# Side-chain swaps in a minibinder against a Lachnospiraceae Arm DNA-binding domain-containing protein

Target sequence: MAVIKNNKTGMWEVRTYHKDLTGERKQKTKRGFAKKSEALEWERNFKLKEAQSISMSFKSFVDIYLTDLEPRIKRNTFLTKKHIIETKILPYFGKRKLDDIRTSDVIQWQNEIMKLKKDNGELFSPTYLKTIHNQLRSNHIYSL

Starting binder sequence: DDRDEVREALRAVVKDSIPEKADDDTFREVLRLFREFRRRGLTGLALVLAIFVKAEYFERGDDNPAYQELMRVFDEYLQ

The two are predicted to dock like this:
Amino acid sequence: MAVIKNNKTGMWEVRTYHKDLTGERKQKTKRGFAKKSEALEWERNFKLKEAQSISMSFKSFVDIYLTDLEPRIKRNTFLTKKHIIETKILPYFGKRKLDDIRTSDVIQWQNEIMKLKKDNGELFSPTYLKTIHNQLRSNHIYSL
Amino acid sequence: DDRDEVREALRAVVKDSIPEKADDDTFREVLRLFREFRRRGLTGLALVLAIFVKAEYFERGDDNPAYQELMRVFDEYLQ
């Protein structure tokens, strides 16, 4: 039972469980509601917010991801994926909490990666550039 | 526990979204999950998916129509 009355205080409290991104079950307790309806509303809002919010750092998430992935794929594939993450993702996002990342951050990251390639004299894939420039001619493809 | 579904979707997306050999089915699955995250208002998960896919295939270039559709949908979302 998630909503209970404390008979000593006459106040309501919420005890609820959630799993974090690591899969660990955690208990959250909130006390001091004068009315049951207030406790129920808090619980509903907490569950909605928890379902939509990821407060784990990107680095911590990557560590879990790589640990889970390593035994499931070929070693060379794993090392390649690890290298891409460590060189192209973590320098920009590693300390960010997942729920703090905004679309503007991703746009800036893409621009920095494109600029880095340009400065090093490397060219972006023709297909990548073609995707951006050829949308008008390929509209029927995008309408699928 | 309501949050288990979100965590399982994230594990599935990240676990399976960056295969060694990407094909049409891979890009379609990534697109489906990205749209599902957007529909649910799970912005952080949608962006994590986009970051992983873009970083993995950024330099490869791919004329695959499913890949091109995925990149178009990502770019529309980012605007």
């Amino acid at each position: 039972m998630a909503v209970i009355k404390n008979n000593k205080t006459g106040m309501w409290e919420v005890r609820t469980y959630h799993k974090d991104l690591t899969g660990e079950r955690k208990q959250k307790t909130k006390r001091g509601f004068a009315k049951k309806s207030e406790a129920l509303e808090w619980e509903r809002n907490f569950k909605l917010k928890e379902a939509q919010s990821i407060s784990m750092s990107f680095k911590s998430f990557v560590d879990i991801y790589l640990t889970d992935l390593e035994p499931r794929i070929k070693r060379n594939t794993f090392l390649t994926k690890k290298h891409i993450i460590e060189t192209k993702i973590l320098p920009y996002f590693g300390k960010r909490k997942l729920d703090d990342i905004r679309t503007s951050d991703v746009i800036q990251w893409q621009n920095e990666i494109m600029k880095l390639k340009k400065d090093n004299g490397e060219l972006f894939s023709p297909t990548y550039l073609k995707t951006i420039h050829n949308q008008l001619r390929s509209n029927h493809i995008y309408s699928l | 526990d309501d949050r288990d579904e979100v965590r399982e979707a994230l594990r599935a997306v990240v676990k399976d979204s960056i295969p060694e050999k990407a094909d049409d089915d891979t890009f379609r699955e990534v697109l489906r999950l990205f749209r599902e995250f957007r529909r649910r208002g799970l912005t952080g998960l949608a962006l994590v998916l986009a970051i992983f896919v873009k970083a993995e295939y950024f330099e490869r270039g791919d004329d695959n129509p499913a890949y091109q559709e995925l990149m178009r949908v990502f770019d529309e979302y980012l605007q």

All structures, and all judgments of whether a swap strengthens, weakens or maintains binding, are computed rather than measured.

## E59G

In silico, the E59G variant's affinity is on par with that of the template, the best design so far and initially the starting binder. E59, in binder helix 3, forms salt bridges with target K88 and K117 but also lies near the like-charged target E122. Glycine keeps no stable contact, and the pose shifts. Relief from repulsion may offset the lost bridges.

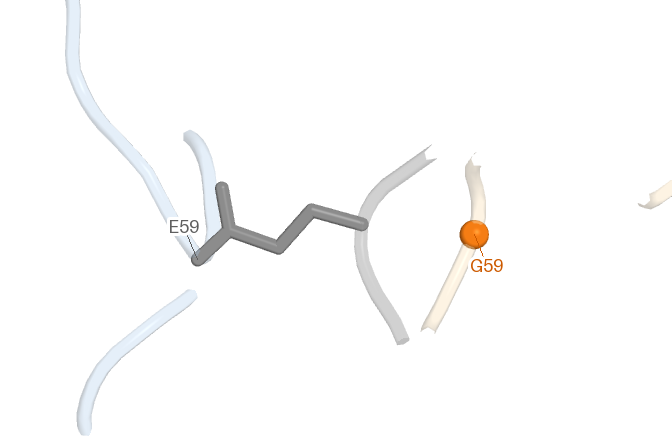
E59G, with no target residue close enough to draw; close-ups show old side chains in gray, new ones in orange and target residues in blue. In every panel, a dashed line is a polar contact in that particular model; only those that persist from model to model count as bonds in the text.

## R11Q

With R11Q, the binder is predicted to bind about as strongly as the template. R11, in helix 1, only grazes target L21, T22 and G23. In a shifted pose, glutamine rests against target D68 and hydrogen-bonds to it. An exposed hydrogen bond competes with water, which may explain the lack of benefit.

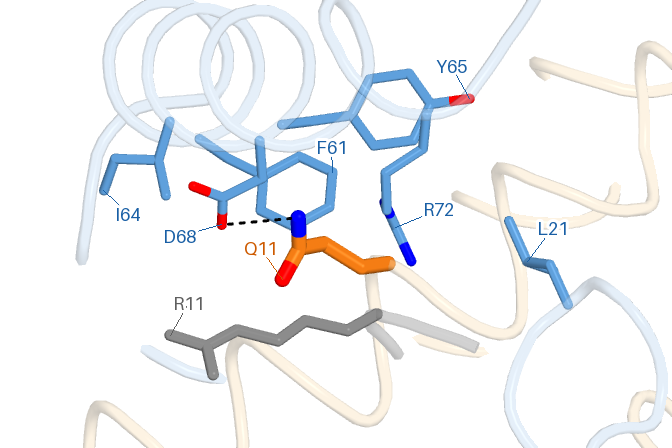
R11Q with target L21, F61, I64, Y65, D68 and R72.

## R7N

For R7N, predicted binding holds steady. R7, in helix 1, lies against target K19, D20 and L21 and hydrogen-bonds to the D20 backbone. The shorter asparagine only brushes target F61, I64, Y65 and D68. As the pose moves, binder R3 reaches target I64 and binder R11 pairs with target D68, possibly compensating.

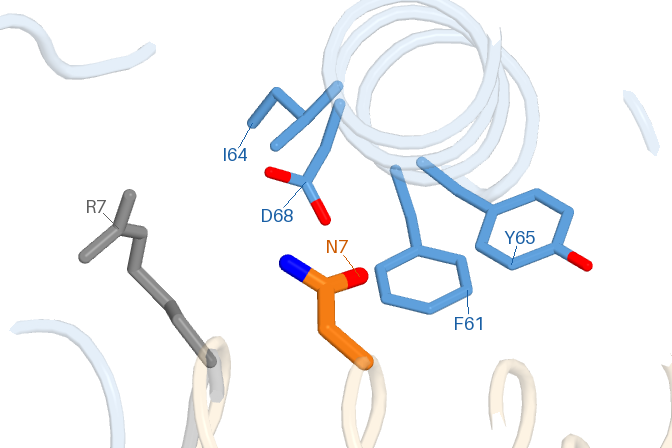
R7N with target F61, I64, Y65 and D68.

## K54R

The K54R variant's computed affinity declines relative to the template. Both side chains at this helix 3 position pack against target W109 and Q110 and hydrogen-bond to Q110, and arginine adds a hydrogen bond to target Q135. However, the pose shifts, separating binder E59 from target K88 and binder Y77 from target T103. Other contacts form, so the cause is uncertain, but an extra hydrogen bond is no guarantee of improvement.

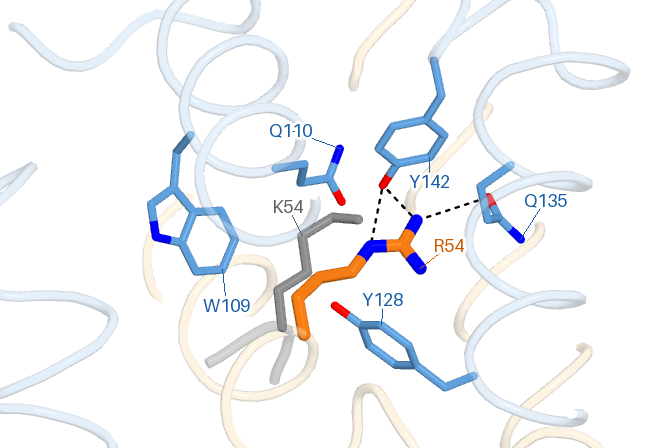
K54R with target W109, Q110, Y128, Q135 and Y142.

## E59P

If the binder carries E59P, it is expected to bind far less strongly. No reliable pose emerges. Glycine also removes the salt bridges to target K88 and K117 yet is tolerated, so the likelier cause is proline itself, which lacks a backbone amide hydrogen and can distort helix 3.

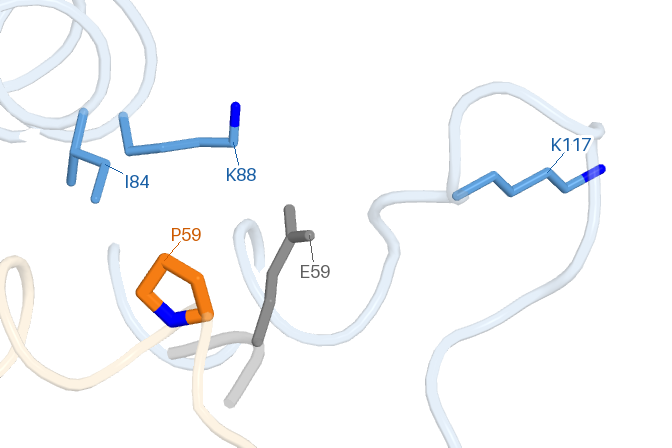
E59P with target I84, K88 and K117.

## R3D, R38I and Y67F

With R3D, R38I and Y67F together, modelled binding stays level. R3, in helix 1, packs against target E50 and A51 and forms a salt bridge with E50; aspartate keeps neither contact as the pose shifts. Position 38, in helix 2, has no lasting target contact before or after. In helix 4, F67 loses tyrosine's faint touch on target Y128. The R3 salt bridge appears dispensable.

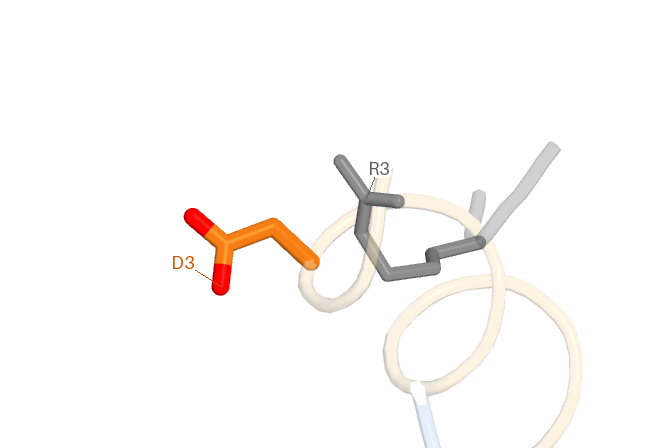
R3D, with no target residue close enough to draw.

## E56Q

In silico, the E56Q variant's affinity matches the template's. E56, in helix 3, forms a salt bridge with target K81. Glutamine, similar in size but neutral, only skims target K81 and I84 in a shifted pose. A negative charge here seems optional.

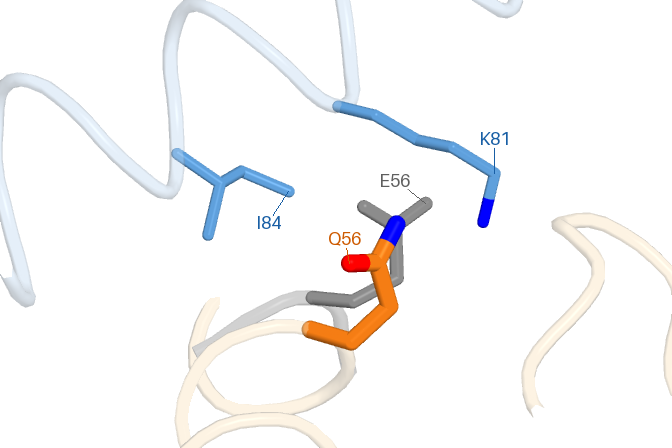
E56Q with target K81 and I84.

## E56K

Given E56K, the binder is predicted to bind much more weakly, and it finds no dependable pose. Lysine replaces the partner of target K81 with a like charge. Since glutamine is tolerated, repulsion is a more plausible explanation than the missing salt bridge.

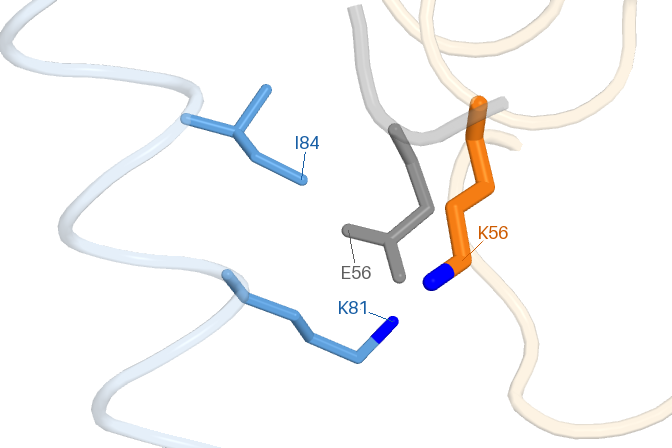
E56K with target K81 and I84.

## L10F

For L10F, predicted binding is essentially unchanged. L10, in helix 1, packs against target F61, and the larger phenylalanine reaches target Y65 as well. The shifted pose also brings binder R11 near target R72, and this repulsion may cancel the added aromatic contact.

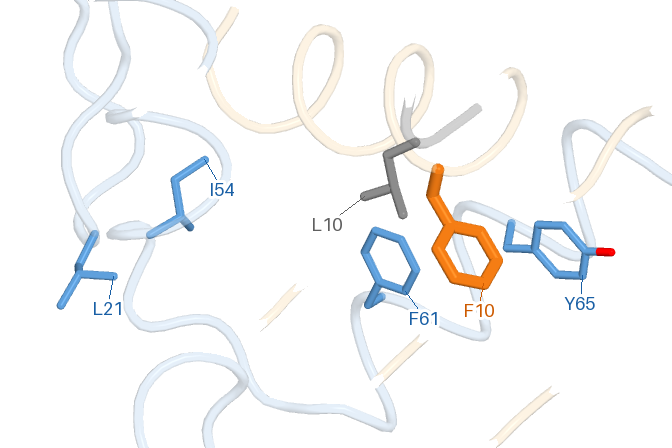
L10F with target L21, I54, F61 and Y65.

## R3S, A55V and E69R

The computed affinity of the R3S, A55V and E69R variant falls far below the template's, with no trustworthy pose. Previously, R3 pairs with target E50, A55 in helix 3 sits against target I89 and W109, and E69 in helix 4 has no stable contact. Valine is a reasonable suspect, being bulkier and less helix-friendly than alanine, but no swap is tested alone.

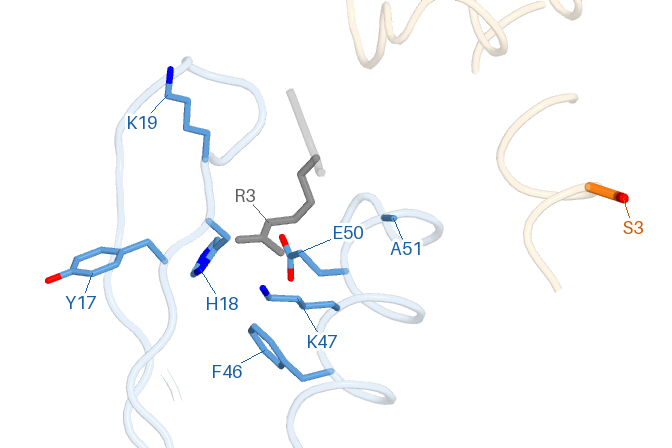
R3S, laid onto the earlier pose, with target Y17, H18, K19, F46, K47, E50 and A51.

## Y77E

If the binder carries Y77E, it is expected to bind less strongly. Y77, in helix 4, rests on target T103, whereas glutamate makes no lasting contact. The pose shifts, and binder L78 loses target V106 and I107. The ring probably helps hold helix 4 against this largely nonpolar patch.

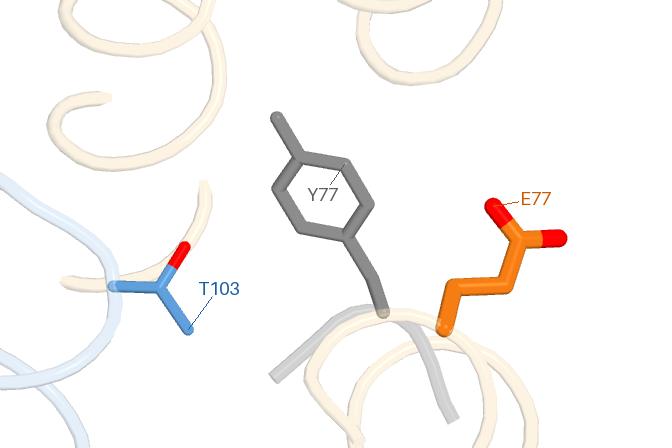
Y77E with target T103.

## R3Y

With R3Y, modelled binding improves over the template. Position 3 exchanges its contacts with target E50 and A51 for packing against target M56 and L98, nonpolar partners suited to an aromatic ring. In the new pose, binder R7 lies against target F61, I64 and Y65, although binder V14 loses Y65. The gain may come from this reseating of helix 1. This variant becomes the template.

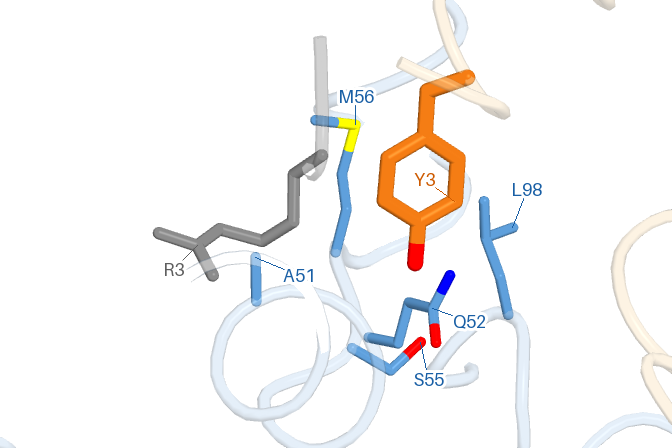
R3Y with target A51, Q52, S55, M56 and L98.

## A55S, E59M and R60N

In silico, the A55S, E59M and R60N variant's affinity is comparable to the new template's. All three swaps lie in helix 3. Serine keeps alanine's packing against target I89 and W109. Methionine trades contact with target I84 and the K117 salt bridge for packing against target K117, L123 and F124. Position 60 remains marginal. Binder F52 loses target F61 and I89, so gains and losses may balance.

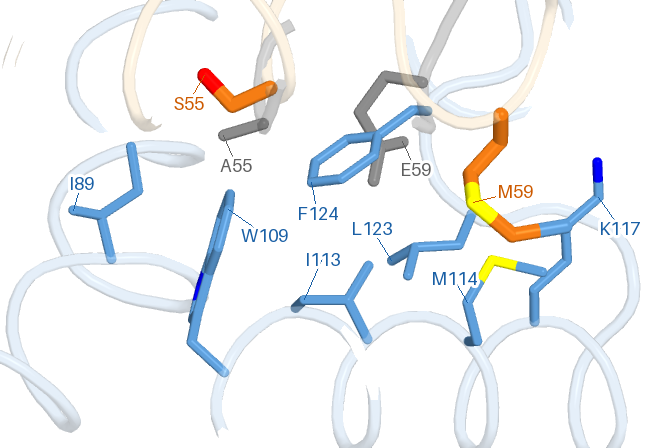
E59M and A55S with target I89, W109, I113, M114, K117, L123 and F124.

## D16I

Given D16I, the binder is predicted to bind more strongly. D16, in helix 1, touches target K74 and hydrogen-bonds through its backbone to target T77. Isoleucine has no stable target contact, so the benefit is probably indirect. The pose shifts: binder L10 gains target I64 and binder V13 gains target F61 and Y65, while binder Y3 leaves target M56 and L98 and binder R7 leaves F61. D16I joins R3Y in the template.

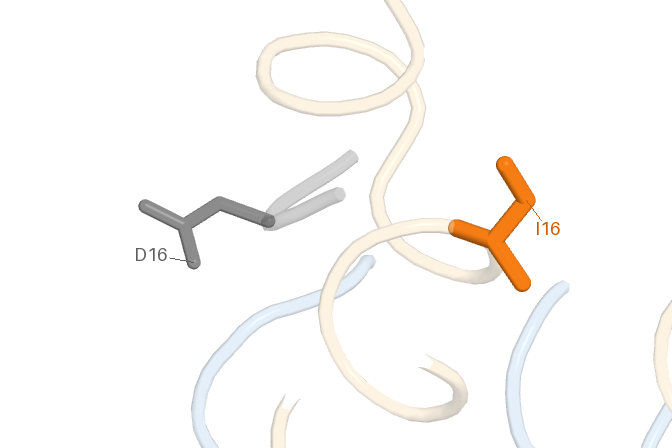
D16I, with no target residue close enough to draw.

## L47N, A50I and K54F

For L47N, A50I and K54F together, predicted binding improves again. All lie in helix 3. L47 packs against target I101, R102, T103 and V106; asparagine keeps V106 and hydrogen-bonds to T103 and the I101 backbone. I50 grazes target V106 and Q110, where alanine makes no stable contact. F54 gives up lysine's hydrogen bond to target Q110 but packs against target W109, Q110 and I113, a mostly nonpolar site suited to a ring. No swap can be credited alone, and all three enter the template.

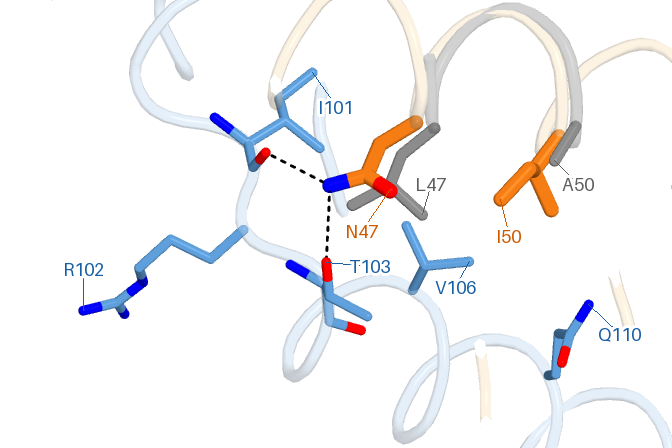
L47N and A50I with target I101, R102, T103, V106 and Q110.

## K21E, L42N and A55S

The computed affinity of the K21E, L42N and A55S variant is about equal to the template's. Binder loop positions 21 and 42 start without stable contacts, and only E21 gains one, a slight touch on target R72. Serine, like alanine in this template, lightly contacts target I89, W109 and F124, and it also brushes I84. The interface changes little, and the template is retained.

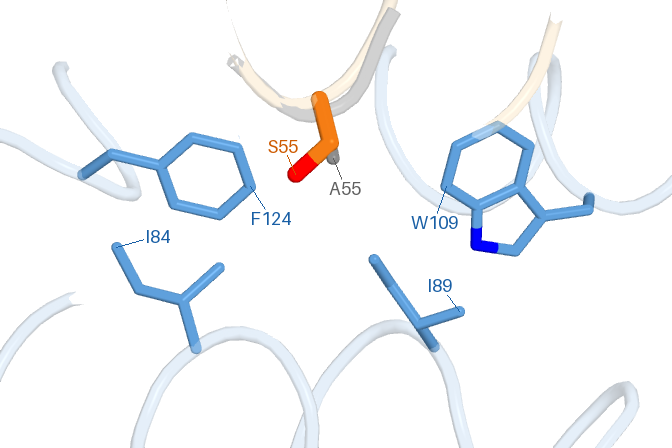
A55S with target I84, I89, W109 and F124.

## Final design and target preferences

The best design carries R3Y, D16I, L47N, A50I and K54F. Its predicted binding is far stronger than the starting binder's, and its interface is modelled with confidence.

Final sequence: DDYDEVREALRAVVKISIPEKADDDTFREVLRLFREFRRRGLTGLANVLIIFVFAEYFERGDDNPAYQELMRVFDEYLQ

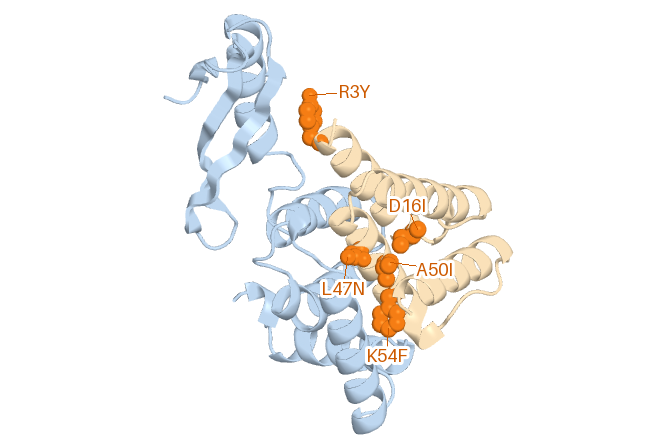
The final complex, with the target in pale blue, the binder in pale orange and side chains that differ from the start as orange spheres.

The predictions favor a largely nonpolar interface. In binder helix 1, V6, A9, L10, V13 and V14 cover the patch around target F61 and Y65, extended by binder S17, which hydrogen-bonds to Y65, and by loop residue I18. In helix 3, V48, I51 and F52 converge on target F58, while binder F54 and F58 cover target W109, I113 and M114. Binder Y77 and L78 seat helix 4 against target T103 and I107. These positions appear to suit aliphatic or aromatic side chains.

Polar groups fit where they have partners: binder N47 with target T103 and the I101 backbone, binder E56 with target K81, and binder E59 with target K117 and the backbone of L123 to S125. In earlier templates, both glutamates tolerate certain neutral replacements. Y3 and I16 have no stable contact in the final model and may act through the pose.

The predictions favor keeping binder position 55 small, as alanine or serine, although the evidence comes only from combined swaps. They disfavor lysine at 56, proline at 59, arginine at 54 and glutamate at 77.